User: How can a small helical binder cover a patch of aromatic and aliphatic side chains while also satisfying the arginines beside it? The target is a PemK/MazF family toxin from a type II toxin-antitoxin system of Actinomycetes.

Target: MSSSFPKVVRRGRLYFVSDEKIIFVSNGKRTWHDTRRPVLVVSRDKVNSDESNEAIFVCPLSSGGNSSSFDVKIAAYEGGLRKKSWVRVDHCQRLLKSDLQDCLSQDGITPAAMEEVLANLAEIFLTP

Starting minibinder: HPESLAEQLERVVAENPDAEERAKAFAKVLADNADVSLGEFMAAASAVGRKLRERMGGESGYEEIRAILAQILETYFDIPDQ

Structure prediction before any mutation:
């Protein structure tokens, strides 16, 4: 095995990003921190693996409790999390592959959780 | 003057007569705009749909925007239209 690997971006995996890269657009205050935040990659792997494309789509996670009907709860230790968290599907947003830092776990979240995230994303896009 | 998100989307619709290319260009606006959340994108897309509905005389403008959004879901997320 080579000792040098490019970062592999895969749907269903959680990555740390600098909190300043994440936009929480809400009716309340937006707070920017110098800490890291986990994000879930939700773009399809054909997009994630395309070397000519730097853009991907992610949903940020928060441990502050359910805040939207579109949230998906992820158990502690699932996907490499240290505590239970909620995927904020209605805050799906663009990042660059270069914005992603450490991968929390190569296994990622469960397939059932990922399916729920994608279902909620489709509902946001397609329900008038 | 800076072009709003809705103005960008309107331009994309006007400049791309082929439906597949229009959907790709529409999705590229979302991908290229670092300051846009999904909610902001959806609000702008709805505004464009209302304008198309007025111009095209009813339901076809709305259906065109929905088709574009479904194409984005397929292209970037591999989510089939329900």
């Amino acid at each position: 095995m080579s000792s040098s690997f490019p970062k592999v971006v895969r749907r269903g995996r959680l990555y740390f990003v600098s909190d300043e890269k994440i936009i929480f657009v809400s009716n309340g205050k937006r707070t920017w921190h110098d800490t890291r935040r986990p994000v879930l990659v939700v773009s399809r792997d054909k997009v994630n693996s395309d070397e000519s494309n730097e853009a991907i789509f992610v949903c940020p996670l928060s441990s502050g409790g359910n805040s939207s009907s579109f949230d998906v709860k992820i158990a502690a230790y699932e996907g490499g999390l240290r505590k239970k968290s909620w995927v904020r599907v209605d805050h799906c947003q663009r990042l660059l592959k270069s914005d992603l830092q450490d991968c929390l776990s190569q296994d990622g979240i469960t397939p059932a959780a990922m399916e729920e995230v994608l279902a909620n994303l489709a509902e946001i896009f397609l329900t008038p | 003057h800076p072009e709003s998100l809705a103005e960008q989307l309107e331009r994309v619709v006007a400049e791309n007569p082929d439906a597949e290319e229009r959907a790709k260009a529409f999705a590229k606006v979302l991908a290229d705009n670092a300051d846009v959340s999904l909610g902001e994108f959806m609000a702008a897309a709805s505004a464009v749909g209302r304008k198309l509905r007025e111009r095209m005389g009813g339901e076809s403008g709305y259906e065109e925007i929905r088709a574009i959004l479904a194409q984005i879901l397929e292209t970037y997320f591999d989510i089939p239209d329900q």

Reply: It has to bury nonpolar surface without leaving charged groups short of partners. Every structure here is modelled, and each effect on binding comes from a computed score of the interface, with no measurement behind it.

User: What does p.Arg66Lys do, in the binder's fourth helix?

Reply: It is about level by the score, so the starting design remains the incumbent. The mutation keeps the positive charge, and neither version can be placed reliably on the target, leaving no contacts to compare.

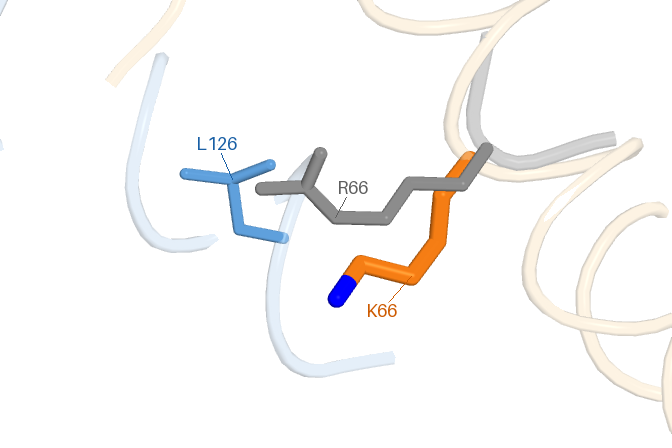
The p.Arg66Lys site, with the old side chain gray, the new one orange and target Leu126 blue. Throughout, dashed lines are the polar contacts of just the one model drawn; the text counts only contacts that most of the models share.

User: And p.Ala27Met, in the second helix?

Reply: This mutant is superior by the score and becomes the incumbent. The binder now has a defined placement, with Met27 against target Phe57. The longer, flexible nonpolar side chain plausibly reaches a ring that alanine cannot.

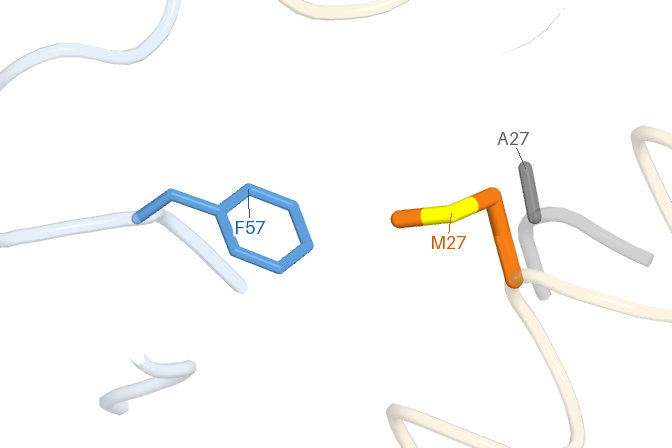
The p.Ala27Met site with target Phe57.

User: What about p.Leu30Phe/p.Phe77Leu, in the second and fourth helices?

Reply: The pair is far inferior by the score and is dropped. In the incumbent, Leu30 touches target Phe57, while Phe77 nestles among target Val42, Ser43, Phe57, Cys92 and Leu121 and hydrogen-bonds through its backbone to target Arg11. The mutant has no dependable placement. Crowding at 30 or poorer filling at 77 could be responsible.

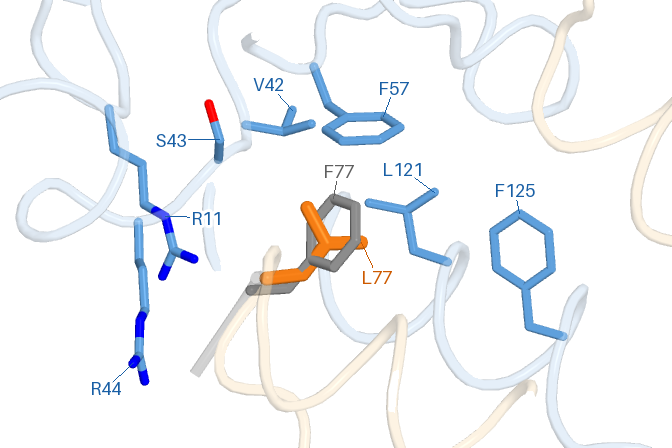
The p.Phe77Leu site with target residues including Val42, Phe57 and Leu121.

User: How does p.Asp78Glu fare, in the loop after the fourth helix?

Reply: It roughly ties by the score, so Asp78 stays. Aspartate already lies against target Arg44 and forms a salt bridge with it. Glutamate keeps that and adds a bridge to target Arg11, whose benefit may be offset by the cost of ordering a longer side chain.

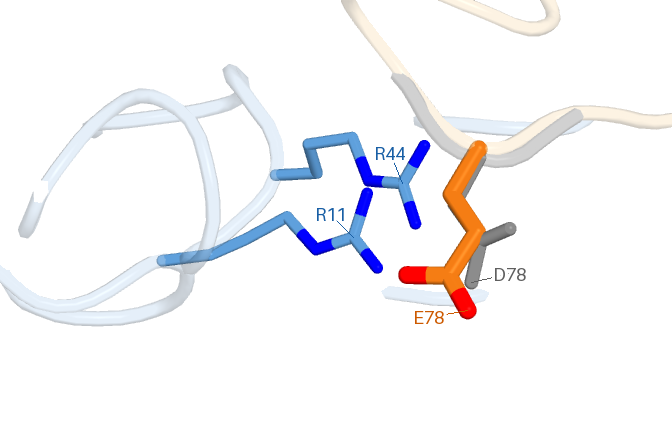
The p.Asp78Glu site with target Arg11 and Arg44.

User: What of p.Glu40Ala/p.Phe77Leu, in the third and fourth helices?

Reply: By the score it is far inferior, and the incumbent stands. Alanine trims away the side chain that meets target Val25, leucine replaces the well-surrounded ring at 77, and the binder's position becomes uncertain. The two effects cannot be separated.

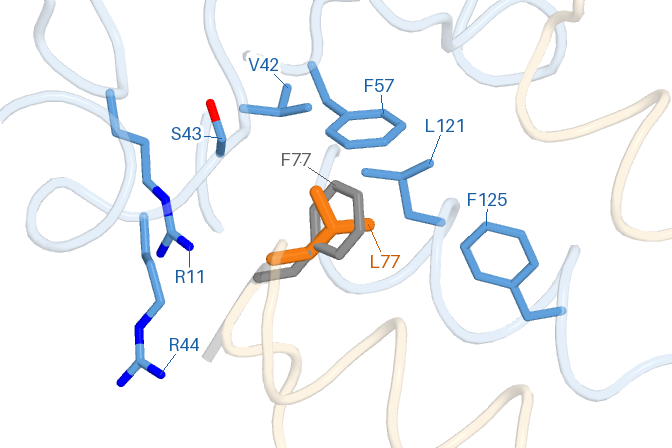
The p.Phe77Leu site with target residues including Arg11, Ser43 and Phe57.

User: And p.Glu74Tyr/p.Phe77Leu, both in the fourth helix?

Reply: This mutant is far inferior by the score and is discarded. It too has no trustworthy placement. Binder Glu74 bonds to target Arg44 through its backbone, which tyrosine could in principle also do. Suspicion falls on the recurring p.Phe77Leu, though no mutant isolates it.

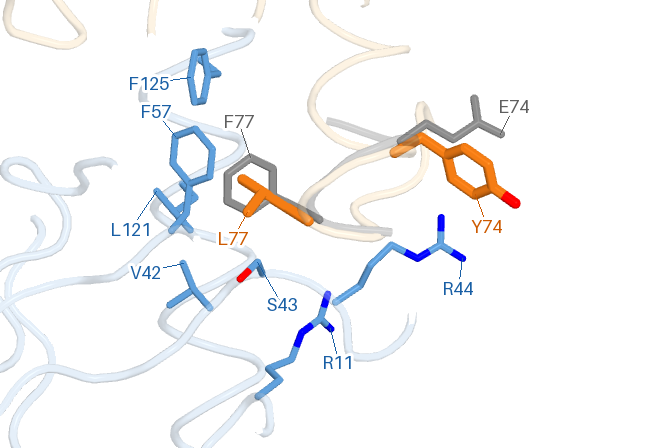
The p.Glu74Tyr/p.Phe77Leu sites with target residues including Arg44, Phe57 and Leu121.

User: What happens with p.Leu30Ile/p.Phe77His?

Reply: It comes out far inferior by the score, and neither mutation is kept. Both original residues touch target Phe57, and without them no clear binding arrangement emerges. Histidine is probably too polar for that pocket, but isoleucine's branching near the backbone could also disturb the second helix.

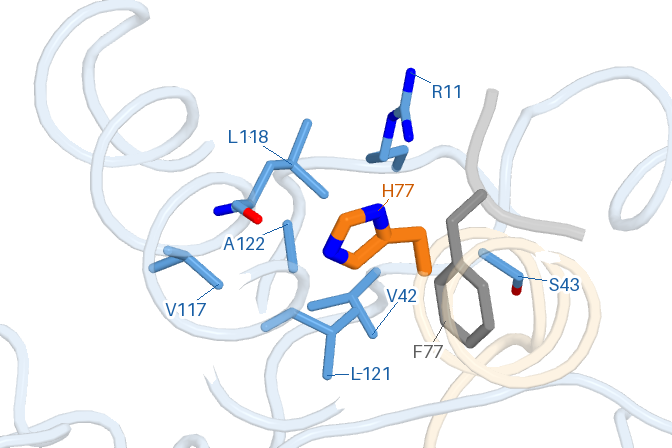
The p.Phe77His site, with the mutant laid onto the earlier design's pose, and target residues including Val42, Leu118 and Leu121.

User: How about p.Met42Lys, in the third helix?

Reply: Lysine is superior by the score and is carried forward. Met42 rests against target Ile124 and Phe125, whereas Lys42 lies along target Thr127 and hydrogen-bonds to its backbone. Where the target's helix gives way to a loop, a hydrocarbon stem with a hydrogen-bond donor at its tip seems the better match.

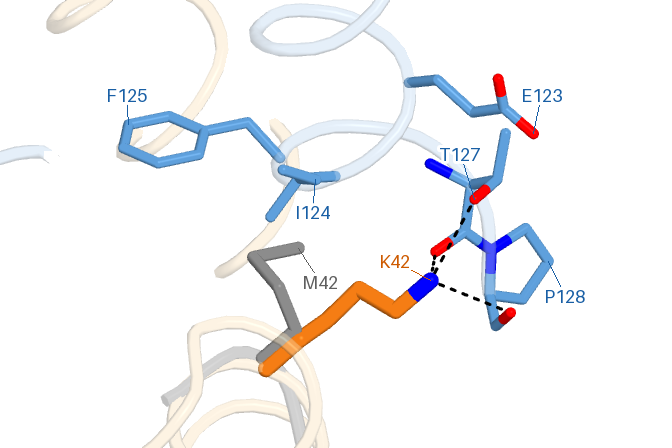
The p.Met42Lys site, with the old binder laid onto the new pose, and target residues including Ile124, Phe125 and Thr127.

User: What does p.Arg22Gln/p.Ser37Thr do, in the second helix and the following loop?

Reply: It is superior by the score and takes over as incumbent. Ser37 only grazes target Asp90, while Thr37 settles against target Ile23, perhaps helped by its extra methyl group. Binder Thr75 gains a backbone hydrogen bond to target Arg44, although binder Tyr76 loses target Phe57 and binder Phe77 loses target Cys92. Residue 22 has no lasting target contact in either form, but may still contribute.

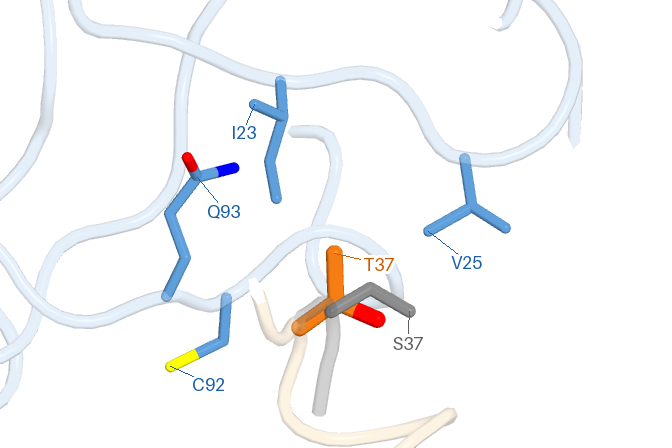
The p.Ser37Thr site, with the old binder laid onto the new pose, and target Ile23, Val25, Cys92 and Gln93.

User: And the neighbouring pair p.Tyr76Gln/p.Phe77Leu?

Reply: That is far inferior by the score, so both aromatics stay. The backbone bonds from these positions to target Arg44 and Arg11 survive, but residue 76 trades target Val47 for Phe57, and Leu77 falls short of target Leu121.

Elsewhere, binder Ala31 and Glu74 lose backbone bonds to target Arg94 and Arg44 respectively, and binder Leu73 leaves target Ala122. A new bond from binder Arg66 to the backbone of target Leu126 evidently does not compensate. Every mutant replacing Phe77 fares badly, suggesting its ring matters, though each carries a second mutation.

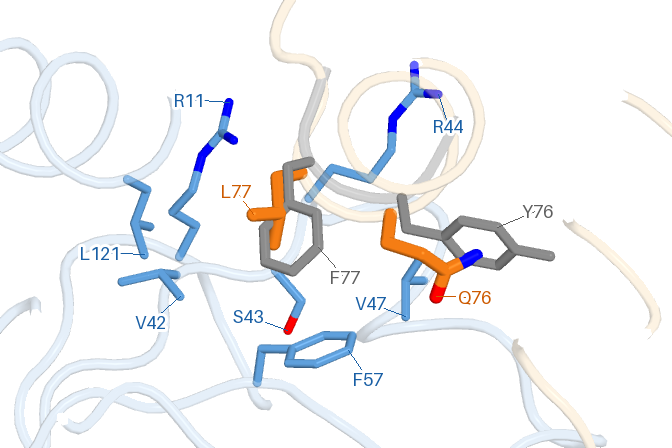
The p.Tyr76Gln/p.Phe77Leu sites with target residues including Arg44, Val47, Phe57 and Leu121.

User: What about p.Leu38Gln/p.Asp78Glu, in the third helix and the tail?

Reply: The score rates it far inferior, and it is set aside. Leu38 touches target Cys92 and Phe125 and shares a backbone-to-backbone hydrogen bond with Cys92, while Asp78 pairs with target Arg44. The mutant cannot be positioned with confidence. Since p.Asp78Glu alone is neutral in an earlier incumbent, the likelier cause is glutamine's polar amide in a nonpolar spot.

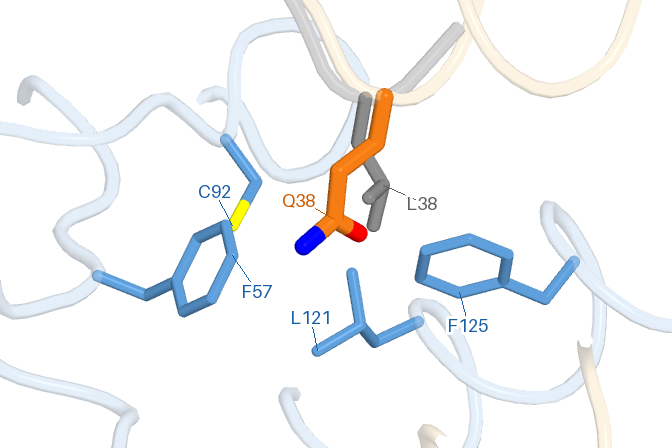
The p.Leu38Gln site with target Phe57, Cys92, Leu121 and Phe125.

User: How does p.Gly39Leu/p.Glu59Asp do, in the third and fourth helices?

Reply: Superior by the score, it becomes the incumbent. Gly39 has no persistent target contact, and Leu39 just brushes target Asp90 and Ile124. Residue 59 makes no steady contact either way. These contacts explain little. Replacing glycine may stabilise the helix, but the credit belongs to the pair.

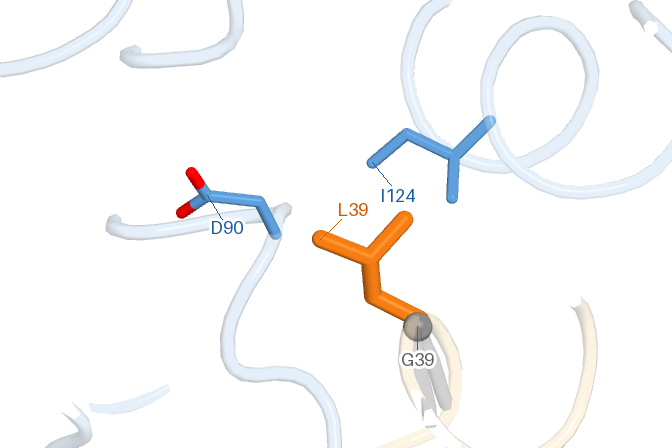
The p.Gly39Leu site with target Asp90 and Ile124.

User: And p.Ala34Pro/p.Phe41Leu, in a loop and the third helix that follows it?

Reply: This pair is superior by the score, and both mutations are kept. Ala34 lightly touches target Ile23 and Arg94, and Pro34 only Ile23. Leu41 makes less contact with target Phe125 than Phe41 does. Binder Phe77 regains target Cys92, while binder Ala31 loses its backbone bond to target Arg94 and binder Tyr76 loses target Val47. The contacts do not clearly explain the gain, though proline might stiffen the loop.

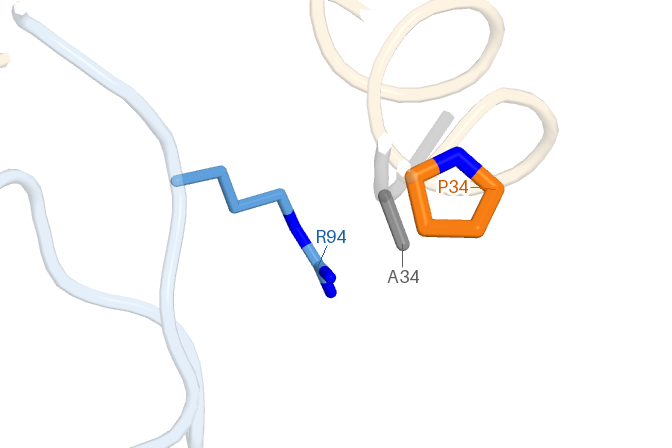
The p.Ala34Pro site with target Arg94.

User: What of p.Lys42Tyr/p.Leu73Trp, in the third and fourth helices?

Reply: It proves far inferior by the score, leaving the incumbent unchanged. There, Lys42 touches target Phe125 and bonds to the backbone of target Thr127, and Leu73 fits among target Ala122, Phe125 and Leu126. The mutant has no reliable placement. Tryptophan may be too bulky, tyrosine may not reproduce lysine's bond, or both.

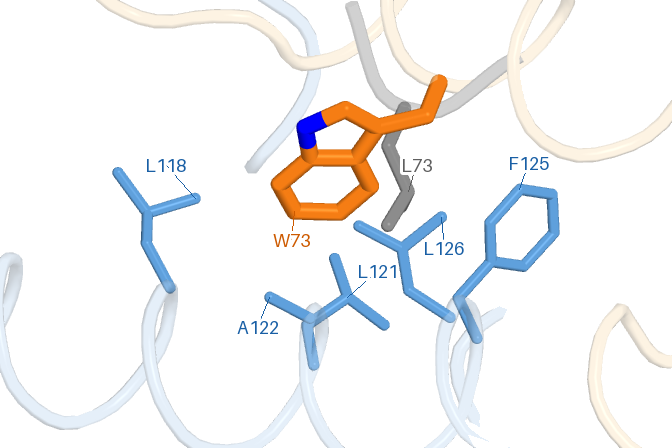
The p.Leu73Trp site with target residues including Ala122, Phe125 and Leu126.

User: What does p.Glu74Met do, in the fourth helix?

Reply: The score is essentially unchanged, and Glu74 stays. Both residues bond to target Arg44 through the backbone, which may explain why this swap is tolerated. Binder Arg66 loses its contact with target Leu126 at no evident net cost.

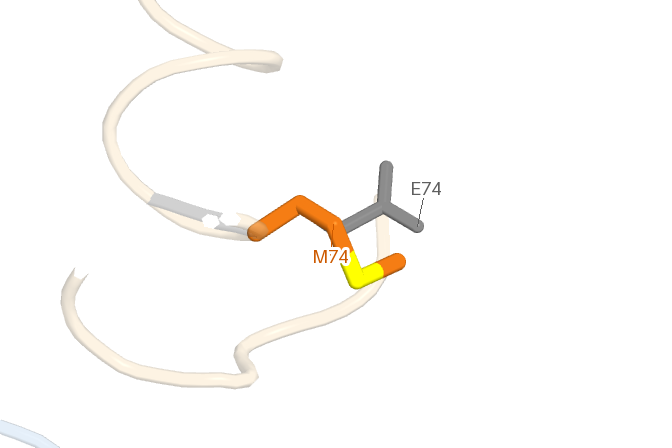
The p.Glu74Met site, with no target residue close enough to be drawn.

User: And p.Ile72Thr, in the same helix?

Reply: Threonine is far inferior by the score, so Ile72 is retained. Both touch target Phe125, but the mutant loses the contact between binder Leu38 and target Phe57. That is a modest change for so large a drop. A smaller, more polar residue may loosen the nonpolar cluster between the binder's helices and the target.

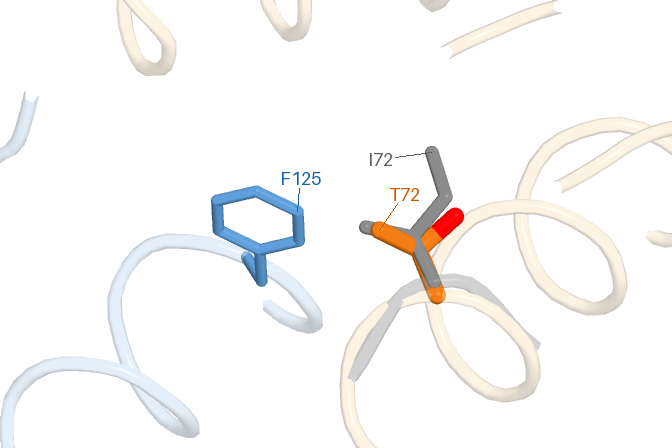
The p.Ile72Thr site with target Phe125.

User: Which design is best overall?

Reply: The incumbent carrying p.Arg22Gln/p.Ala27Met/p.Ala34Pro/p.Ser37Thr/p.Gly39Leu/p.Phe41Leu/p.Met42Lys/p.Glu59Asp. It is far superior to the start by the score, and its interface is predicted with confidence.

Final sequence: HPESLAEQLERVVAENPDAEEQAKAFMKVLADNPDVTLLELKAAASAVGRKLRERMGGDSGYEEIRAILAQILETYFDIPDQ

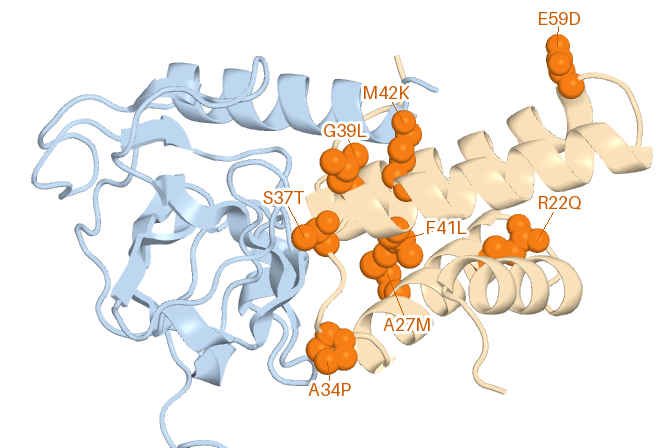
The whole final complex, with the target pale blue, the binder pale orange and side chains that differ from the start as orange spheres.

User: So what does this target want from a binder?

Reply: The predictions favor closely fitted nonpolar cover for target Phe57 and Phe125. Binder Met27, Leu30, Leu38, Tyr76 and Phe77 surround the first, while Leu38, Leu69, Ile72 and Leu73 meet the second. Phe77 also reaches target Val42, Cys92 and Leu121.

Around that core, they favor backbone hydrogen bonds from binder residues 74 to 76 to target Arg44, from 77 to target Arg11, and from 38 to target Cys92. Lysine suits position 42, where it reaches the backbone of target Thr127. Acidic side chains at 40 and 78 pair with target Arg30 and Arg44, and either acid serves at 78.

They disfavor polar replacements in the core, clearly threonine at 72 and probably glutamine at 38. Replacing Phe77 with leucine or histidine, or putting large aromatics at 42 and 73 together, also looks best avoided, although that evidence comes only from paired mutations.